A nanobody against a DUF6985 domain-containing protein

The surface that our nanobody covered on its target, a DUF6985 domain-containing protein, had two parts: a helical patch rich in aromatic side chains, and neighboring loops studded with acidic ones.

Here is the target: MTGTINFDYDTEYDLYVSDPVAVPQLGISSTTFRFEKELVDTAGLPRIRAAIDALRSSTTDLIVQATPYVYQLYKLYFDMADKYDWEQYLPDLPEAEVWNLVNEVGSWCTVVREDDHVLIAVECDVEWDVEHGMMMVYRDGATLVKVGSAAEAYTNVDGSIFGEEG

And here is the starting nanobody: QVQLVESGGGLVQPGGSLRLSCAASGSAISDLATGWYRQAPGEQRESVASMGTDGDTDYADSVKGRFTISRDNAKNTVALQMNSLKPEDTAVYYCHALTLIEERPAFYWGQGTQVTVSS

Predicted starting complex, target first:
């Protein structure tokens, strides 16, 4: 990746915020990486930068990798809505079309620490959960560890990507 | 903002009963479609019982005749009465709700309450 990513402290939100950067492997032309002050104390800026750089330089097609899990999440919400005759608000569509219901990938990205790992939660705006949204969580760069509601914990207790929240 | 808080879980012997309760805040329970999901270790979360805003109920085949969902509008709660409990009913039980905000779905989950059926 070119250039060193800069972080500025935003006093309004009490967070460090990166300059806008791309994550091409997720189709993101511009996003910001955000984290609390104590992440610098506990992980250090070099580890934070390394995780962001690894995500941005991944050779894996991150959209293709995430697609089956995004579809499983959508189907959970579709099935709940269908039980109440609300399917007119959530269309029944094939897996290949699930991204049509994702309004924005990476509105921002949250960086946190879990044990000895740096996690990056890519926050997404989705049609099926306008209040909370979706997150795709990557561990130590580009290792996908969760797809779920952005209101959930960053990882599942059983270590699955989709399923059992912590 | 709608919040859901479950209670009533615990340890019970096979054939026993438990009553789960879910207190809602931030919205009247009568305006919410509500229900219960459960998740056993290593399993996906599955629907157990649901109730529409009109009071219509639906149940998973595995619990029909044993579980009853009910709603108390005055207390702003939804409950799950679980009778004839079996070891396979062991799971974390989640209260959930959904509503429309400007004709778009909004979904809410409680924190879960553990139910363990063991002798």
């Amino acid at each position: 990746m070119t250039g060193t990513i800069n972080f500025d402290y935003d006093t309004e939100y009490d967070l460090y915020v990166s300059d806008p950067v791309a994550v091409p492997q997720l189709g993101i032309s511009s996003t910001t990486f955000r984290f609390e002050k104590e992440l610098v104390d506990t992980a250090g800026l070099p580890r934070i930068r390394a995780a962001i750089d690894a995500l941005r330089s991944s050779t894996t097609d991150l959209i293709v990798q995430a697609t089956p899990y995004v579809y499983q999440l959508y189907k959970l919400y579709f099935d709940m809505a269908d039980k109440y005759d609300w399917e007119q608000y959530l269309p029944d569509l094939p897996e290949a079309e699930v991204w049509n219901l994702v309004n924005e990938v990476g509105s921002w990205c949250t960086v946190v620490r879990e044990d000895d790992h740096v996690l990056i939660a890519v926050e997404c705006d989705v049609e099926w959960d306008v209040e909370h949204g979706m997150m795709m969580v990557y561990r130590d760069g580009a290792t996908l560890v969760k797809v779920g509601s952005a209101a959930e914990a960053y990882t599942n207790v059983d270590g699955s990507i989709f399923g059992e929240e912590g | 903002q709608v919040q859901l808080v479950e209670s009533g879980g615990g340890l019970v012997q096979p054939g026993g009963s438990l009553r789960l309760s879910c207190a809602a805040s931030g919205s009247a329970i009568s305006d919410l479609a509500t229900g219960w999901y459960r998740q056993a270790p290593g399993e996906q979360r599955e629907s157990v019982a649901s109730m529409g805003t009109d009071g219509d109920t639906d149940y998973a085949d595995s619990v029909k005749g044993r579980f009853t969902i009910s709603r108390d509008n005055a207390k702003n709660t939804v409950a799950l009465q679980m009778n004839s409990l079996k070891p396979e009913d062991t799971a974390v039980y989640y209260c959930h709700a959904l509503t429309l905000i400007e004709e778009r779905p909004a979904f809410y989950w409680g924190q879960g309450t553990q139910v363990t059926v063991s002798s």

Every structure and every verdict on binding came from computation, not measurement. Numbering runs sequentially along each chain, without an antibody scheme. Substituted residues are always the binder's, and the partners they touch are the target's.

We begin with Phe107→Asp, in CDR3. The phenylalanine lay against the target's Tyr77, Met80 and Leu90, with a backbone hydrogen bond to His132. With this substitution, the complex was predicted to hold together much as before, so the start remained the running best. Aspartate left Met80 and Leu90 and sat near the like-charged Asp129, but a new hydrogen bond to Tyr77 may have compensated.

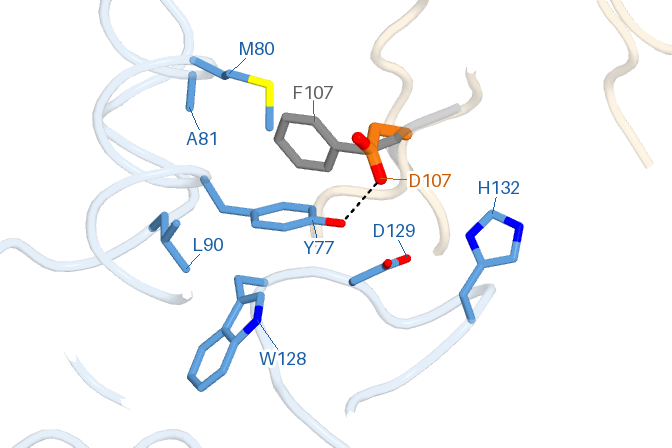
Phe107→Asp near target Tyr77, Met80 and Asp129, with the old side chain gray, the new one orange and target residues blue. In every panel, a dashed line is a polar contact in that particular model; the text goes by what most predictions agree on, which may be fewer bonds.

Next came Pro105→Tyr, at a CDR3 proline resting on Tyr89 and Leu90. With tyrosine engineered in, the target was expected to find the binder a looser partner. The complex could not be modelled reliably, but proline's rigid ring may have helped shape the loop.

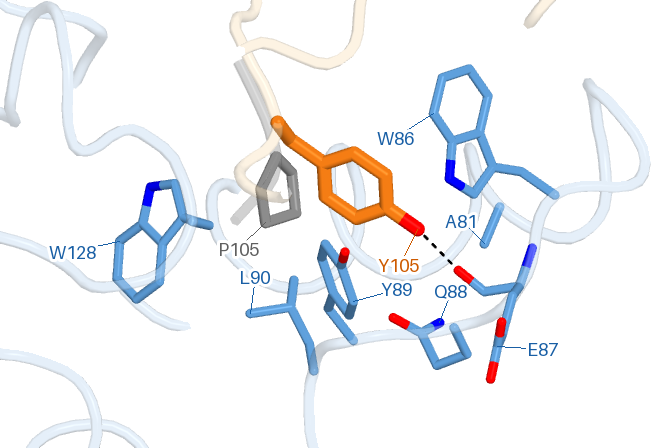
Pro105→Tyr beside target Tyr89, Leu90 and Trp128.

The third design was Gly52→Trp + Arg104→Trp + Tyr108→Asn. The CDR2 glycine grazed Tyr84; in CDR3, the arginine formed a salt bridge with Glu127 and touched Val130, while the tyrosine hydrogen-bonded to Glu131 and touched His132. Once these were made, the predicted grip was looser than the running best's. No dependable structure emerged, and no single substitution could take the blame.

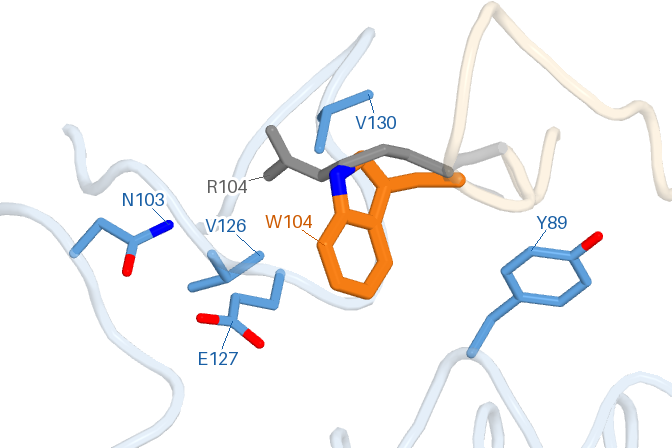
Arg104→Trp near target Glu127 and Val130.

Now consider Asp58→Ser, where the CDR2 aspartate had a salt bridge with Lys83. Given serine, the variant was expected to roughly equal the running best, and it was not kept. Serine found no lasting partner, suggesting that the bridge was worth little, as is common where water competes for charges.

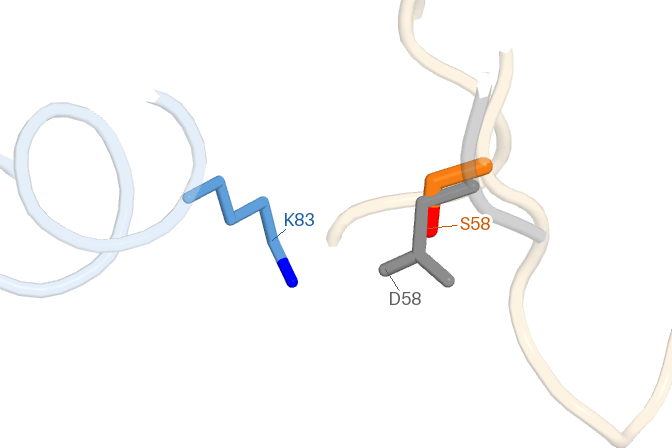
Asp58→Ser opposite target Lys83.

Then came Gly35→Tyr + Ser50→Ala + Phe107→Tyr. The CDR1 glycine brushed Tyr84, the CDR2 serine leaned on it, and the phenylalanine met Tyr77, Met80 and Leu90. In this variant, the computed bond with the target was weaker than in the running best. Its placement was uncertain, so crowding by the added bulk was only a guess.

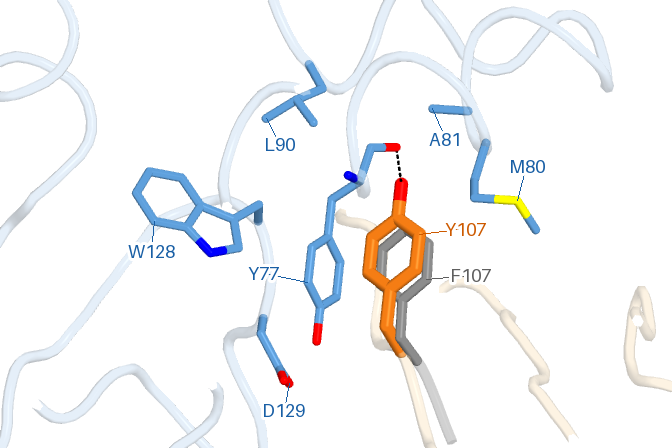
Phe107→Tyr among target Tyr77, Met80 and Leu90.

Leu98→Gln + Leu100→Ser + Phe107→Trp lay entirely in CDR3. Leu98 touched Met80, Tyr84 and Trp86, Leu100 touched Trp86 and Tyr89, and Phe107 sat as we just saw. Owing to these substitutions, the complex was predicted to weaken. There was no trustworthy geometry to inspect, though trading leucines for polar residues plausibly cost hydrophobic contact.

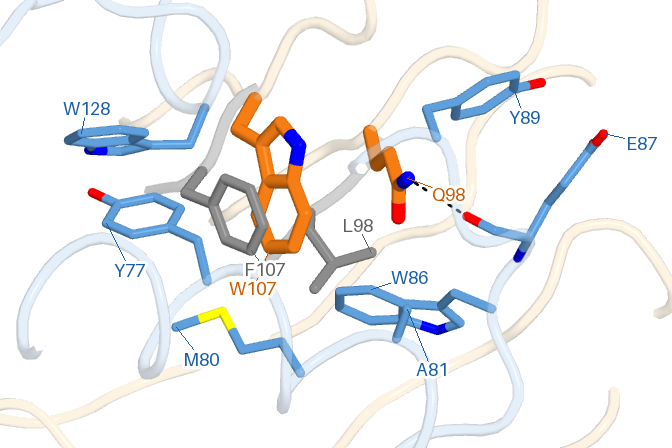
Phe107→Trp and Leu98→Gln near target Tyr77, Met80 and Trp86.

Asp58→Glu lengthened the acid that paired with Lys83. With glutamate built in, the target was predicted to find an essentially unchanged partner, and the start stayed in place. Glutamate hardly reached Lys83, again suggesting a dispensable salt bridge.

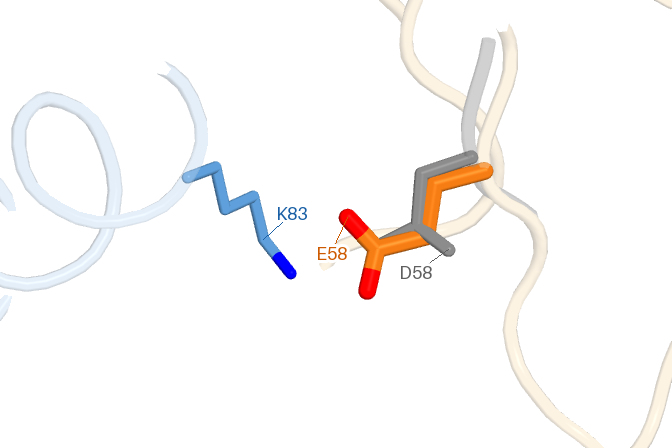
Asp58→Glu opposite target Lys83.

Phe107→His put a different ring beside Tyr77, Met80 and Leu90. Once it was made, the binder was predicted to grip far more tightly, and this design became the running best. Histidine gave up Leu90 but kept Tyr77, Met80 and the backbone bond to His132. It also hydrogen-bonded to the backbone of Trp128 and made a backbone hydrogen bond with Asp129. Elsewhere, the binder's Gly35 gained a backbone bond to Tyr84, and its Thr53 met Trp86. A small polar ring probably suited this boundary between hydrophobic helix and polar loop.

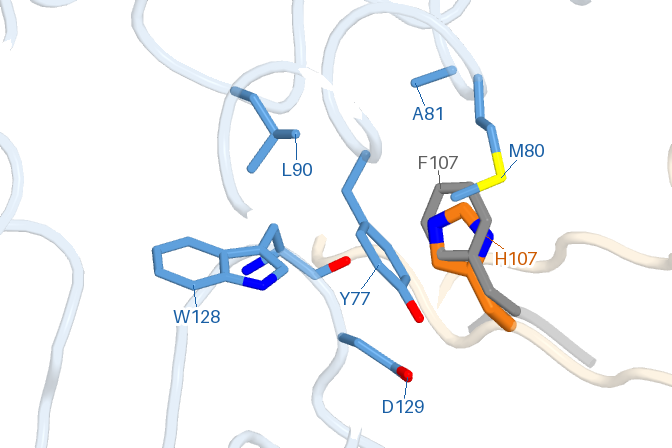
Phe107→His among target Tyr77, Met80, Trp128 and Asp129.

On that background came Thr34→Ile + Thr99→Val + Arg104→Met. Thr34, in CDR1, had a backbone hydrogen bond to Tyr84, Thr99 skimmed Trp86, and Arg104 bridged to Glu127 and touched Val130. Given all three, the variant was expected to match the running best, and it was set aside. The hydrogen bond and bridge went, while valine still skimmed Trp86 and methionine retained Val130, so arginine's charge seemed unnecessary.

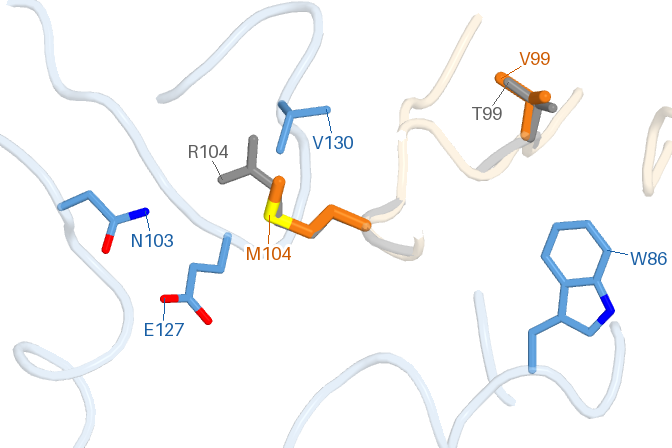
Arg104→Met and Thr99→Val with target Trp86, Glu127 and Val130.

Thr34→Ser trimmed that same neighbor of the target's Tyr84. In this variant, modelled binding was about as strong as in the running best, which stood. Serine only grazed Tyr84, so this position apparently contributed little.

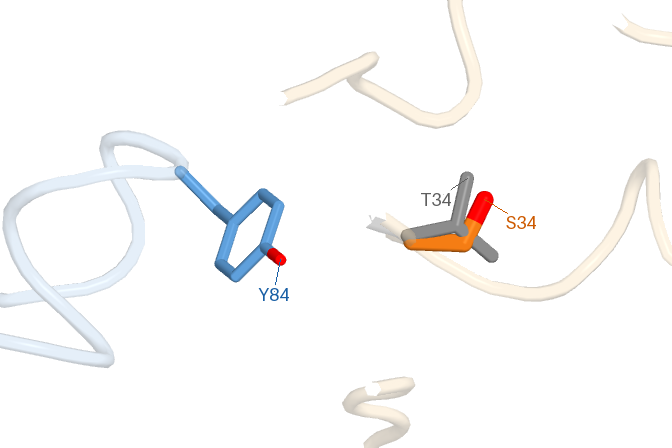
Thr34→Ser beside target Tyr84.

What about Ala106→Lys? This CDR3 alanine lightly touched Asp129, Val130 and Glu131. Owing to the lysine, the complex was predicted to weaken greatly. No reliable arrangement was found; perhaps a long side chain could not fit, however attractive the nearby acids.

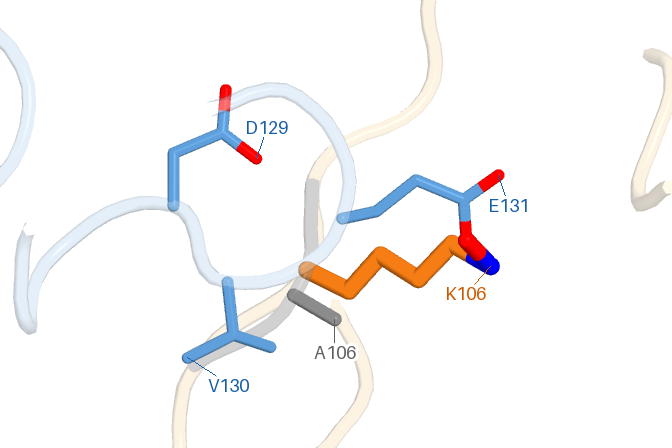
Ala106→Lys alongside target Asp129, Val130 and Glu131.

Next was Leu98→Gln + Thr99→Arg + His107→Phe. The leucine now lay on Ala81, Tyr84 and Trp86, the threonine brushed Trp86, and the histidine linked the target's helix and loop. With these engineered in, the target was expected to find a far looser partner. Glutamine bonded to the backbone of Met80 but left Ala81, arginine made only glancing contacts, and phenylalanine lacked histidine's hydrogen bonds. Undoing the histidine probably mattered, given its earlier effect alone, though the others may have contributed.

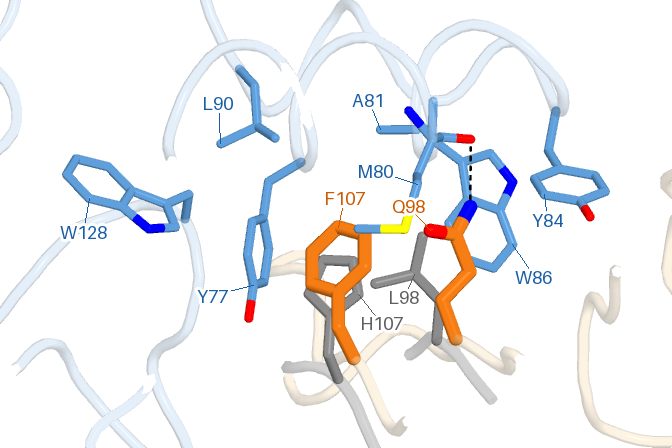
His107→Phe and Leu98→Gln near target Tyr77, Met80, Tyr84 and Trp86.

Leu100→Phe placed an aromatic ring where leucine met Trp86 and Tyr89. Once it was made, the computed grip was far looser than the running best's. Phenylalanine kept both partners, but the binder's Gly35 and His96 lost their hydrogen bonds to Tyr84. The larger ring may have nudged the binder out of position.

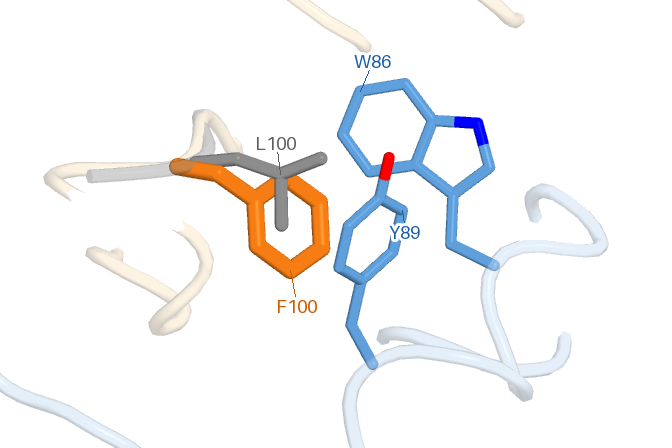
Leu100→Phe against target Trp86 and Tyr89.

Tyr108→Phe removed the hydroxyl from a residue that lay on Glu131 and hydrogen-bonded to it. Given this substitution, the variant was expected to bind about as well as the running best, and it was not carried forward. The ring stayed on Glu131 without the hydrogen bond, which therefore looked optional.

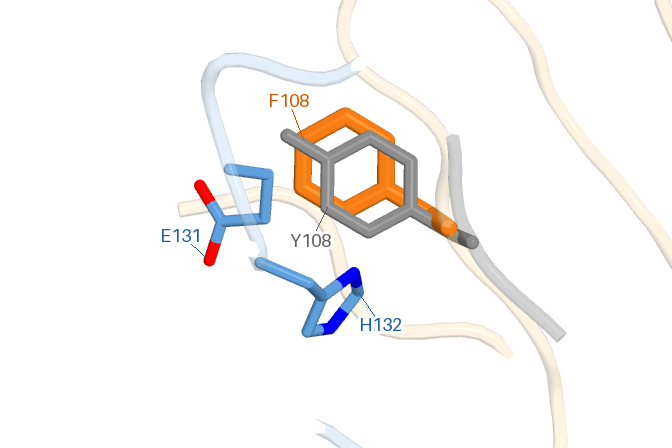
Tyr108→Phe beside target Glu131 and His132.

Gly52→Met added a side chain at a CDR2 position that now had no steady partner. In this variant, the predicted bond was stronger, making it the running best. Methionine settled on Tyr84, probably covering more of that ring with its flexible, nonpolar chain.

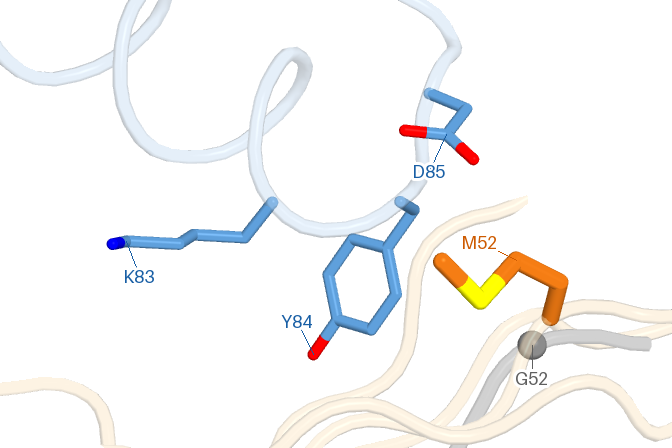
Gly52→Met near target Lys83, Tyr84 and Asp85.

To this was added Thr53→Ile + Leu98→Ile + Thr99→Lys. Thr53, in CDR2, rested on Trp86, Leu98 on Ala81, Tyr84 and Trp86, and Thr99 grazed Trp86. Owing to the trio, the complex was predicted to strengthen, and all three entered the running best. Each kept its partners, while the binder's Met52, His96 and Pro105 gained contact with Asp85, Met80 and Trp128, respectively. A snugger hydrophobic fit was plausible, but no substitution could be credited alone.

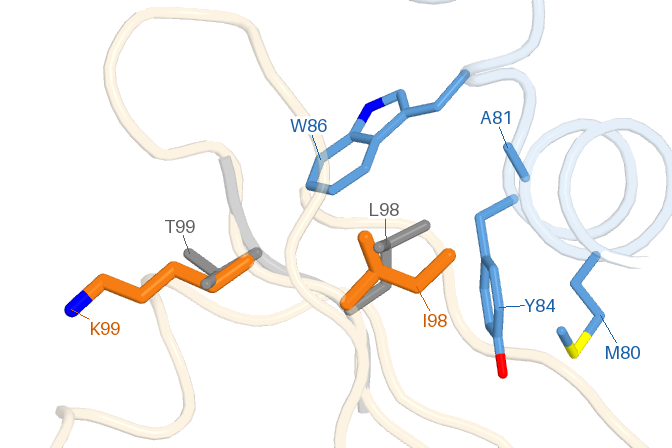
Leu98→Ile and Thr99→Lys near target Ala81, Tyr84 and Trp86.

Ile98→Val shortened the side chain lying on Ala81, Tyr84 and Trp86. With valine built in, the target was predicted to find a looser partner. Valine kept the aromatic contacts but no longer reached Ala81, probably leaving a small gap.

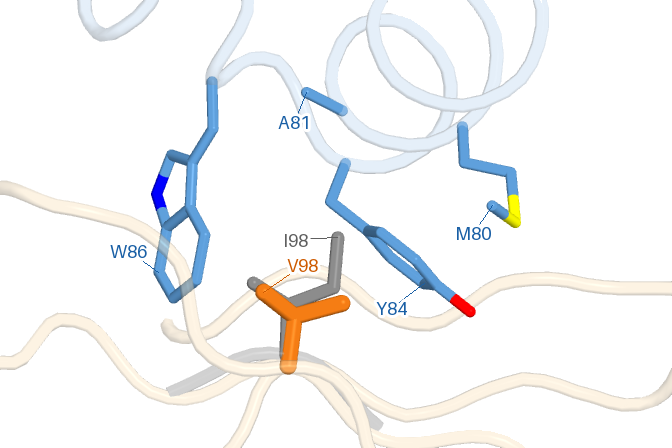
Ile98→Val among target Ala81, Tyr84 and Trp86.

The best design overall, predicted to bind far better than the start, thus carried Gly52→Met + Thr53→Ile + Leu98→Ile + Thr99→Lys + Phe107→His.

Here is its sequence: QVQLVESGGGLVQPGGSLRLSCAASGSAISDLATGWYRQAPGEQRESVASMMIDGDTDYADSVKGRFTISRDNAKNTVALQMNSLKPEDTAVYYCHAIKLIEERPAHYWGQGTQVTVSS

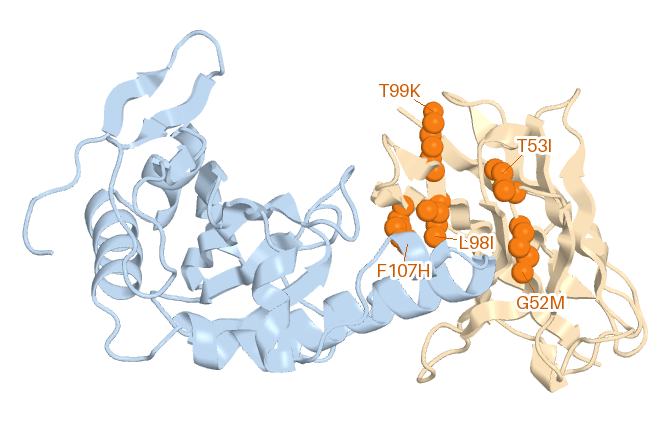
The whole final complex, with the target pale blue, the binder pale orange and side chains that differ from the start as orange spheres.

So what did this target want from a binder? The predictions favored histidine at binder position 107, touching the target's Tyr77 and Met80 while hydrogen-bonding to its acidic loop. Around the target's Tyr84 and Trp86, they favored nonpolar side chains of well-matched size: methionine at 52, isoleucine over valine at 98, and leucine over phenylalanine at 100, with isoleucine at 53 supported only in combination. The binder's Gly35 and His96 supplied hydrogen bonds to Tyr84 that seemed worth preserving, whereas the salt bridges at 58 and 104 and the hydroxyl at 108 appeared expendable. And the predictions favored keeping proline at 105 and alanine at 106, avoiding tyrosine at the first and lysine at the second, even with the target's acids close by.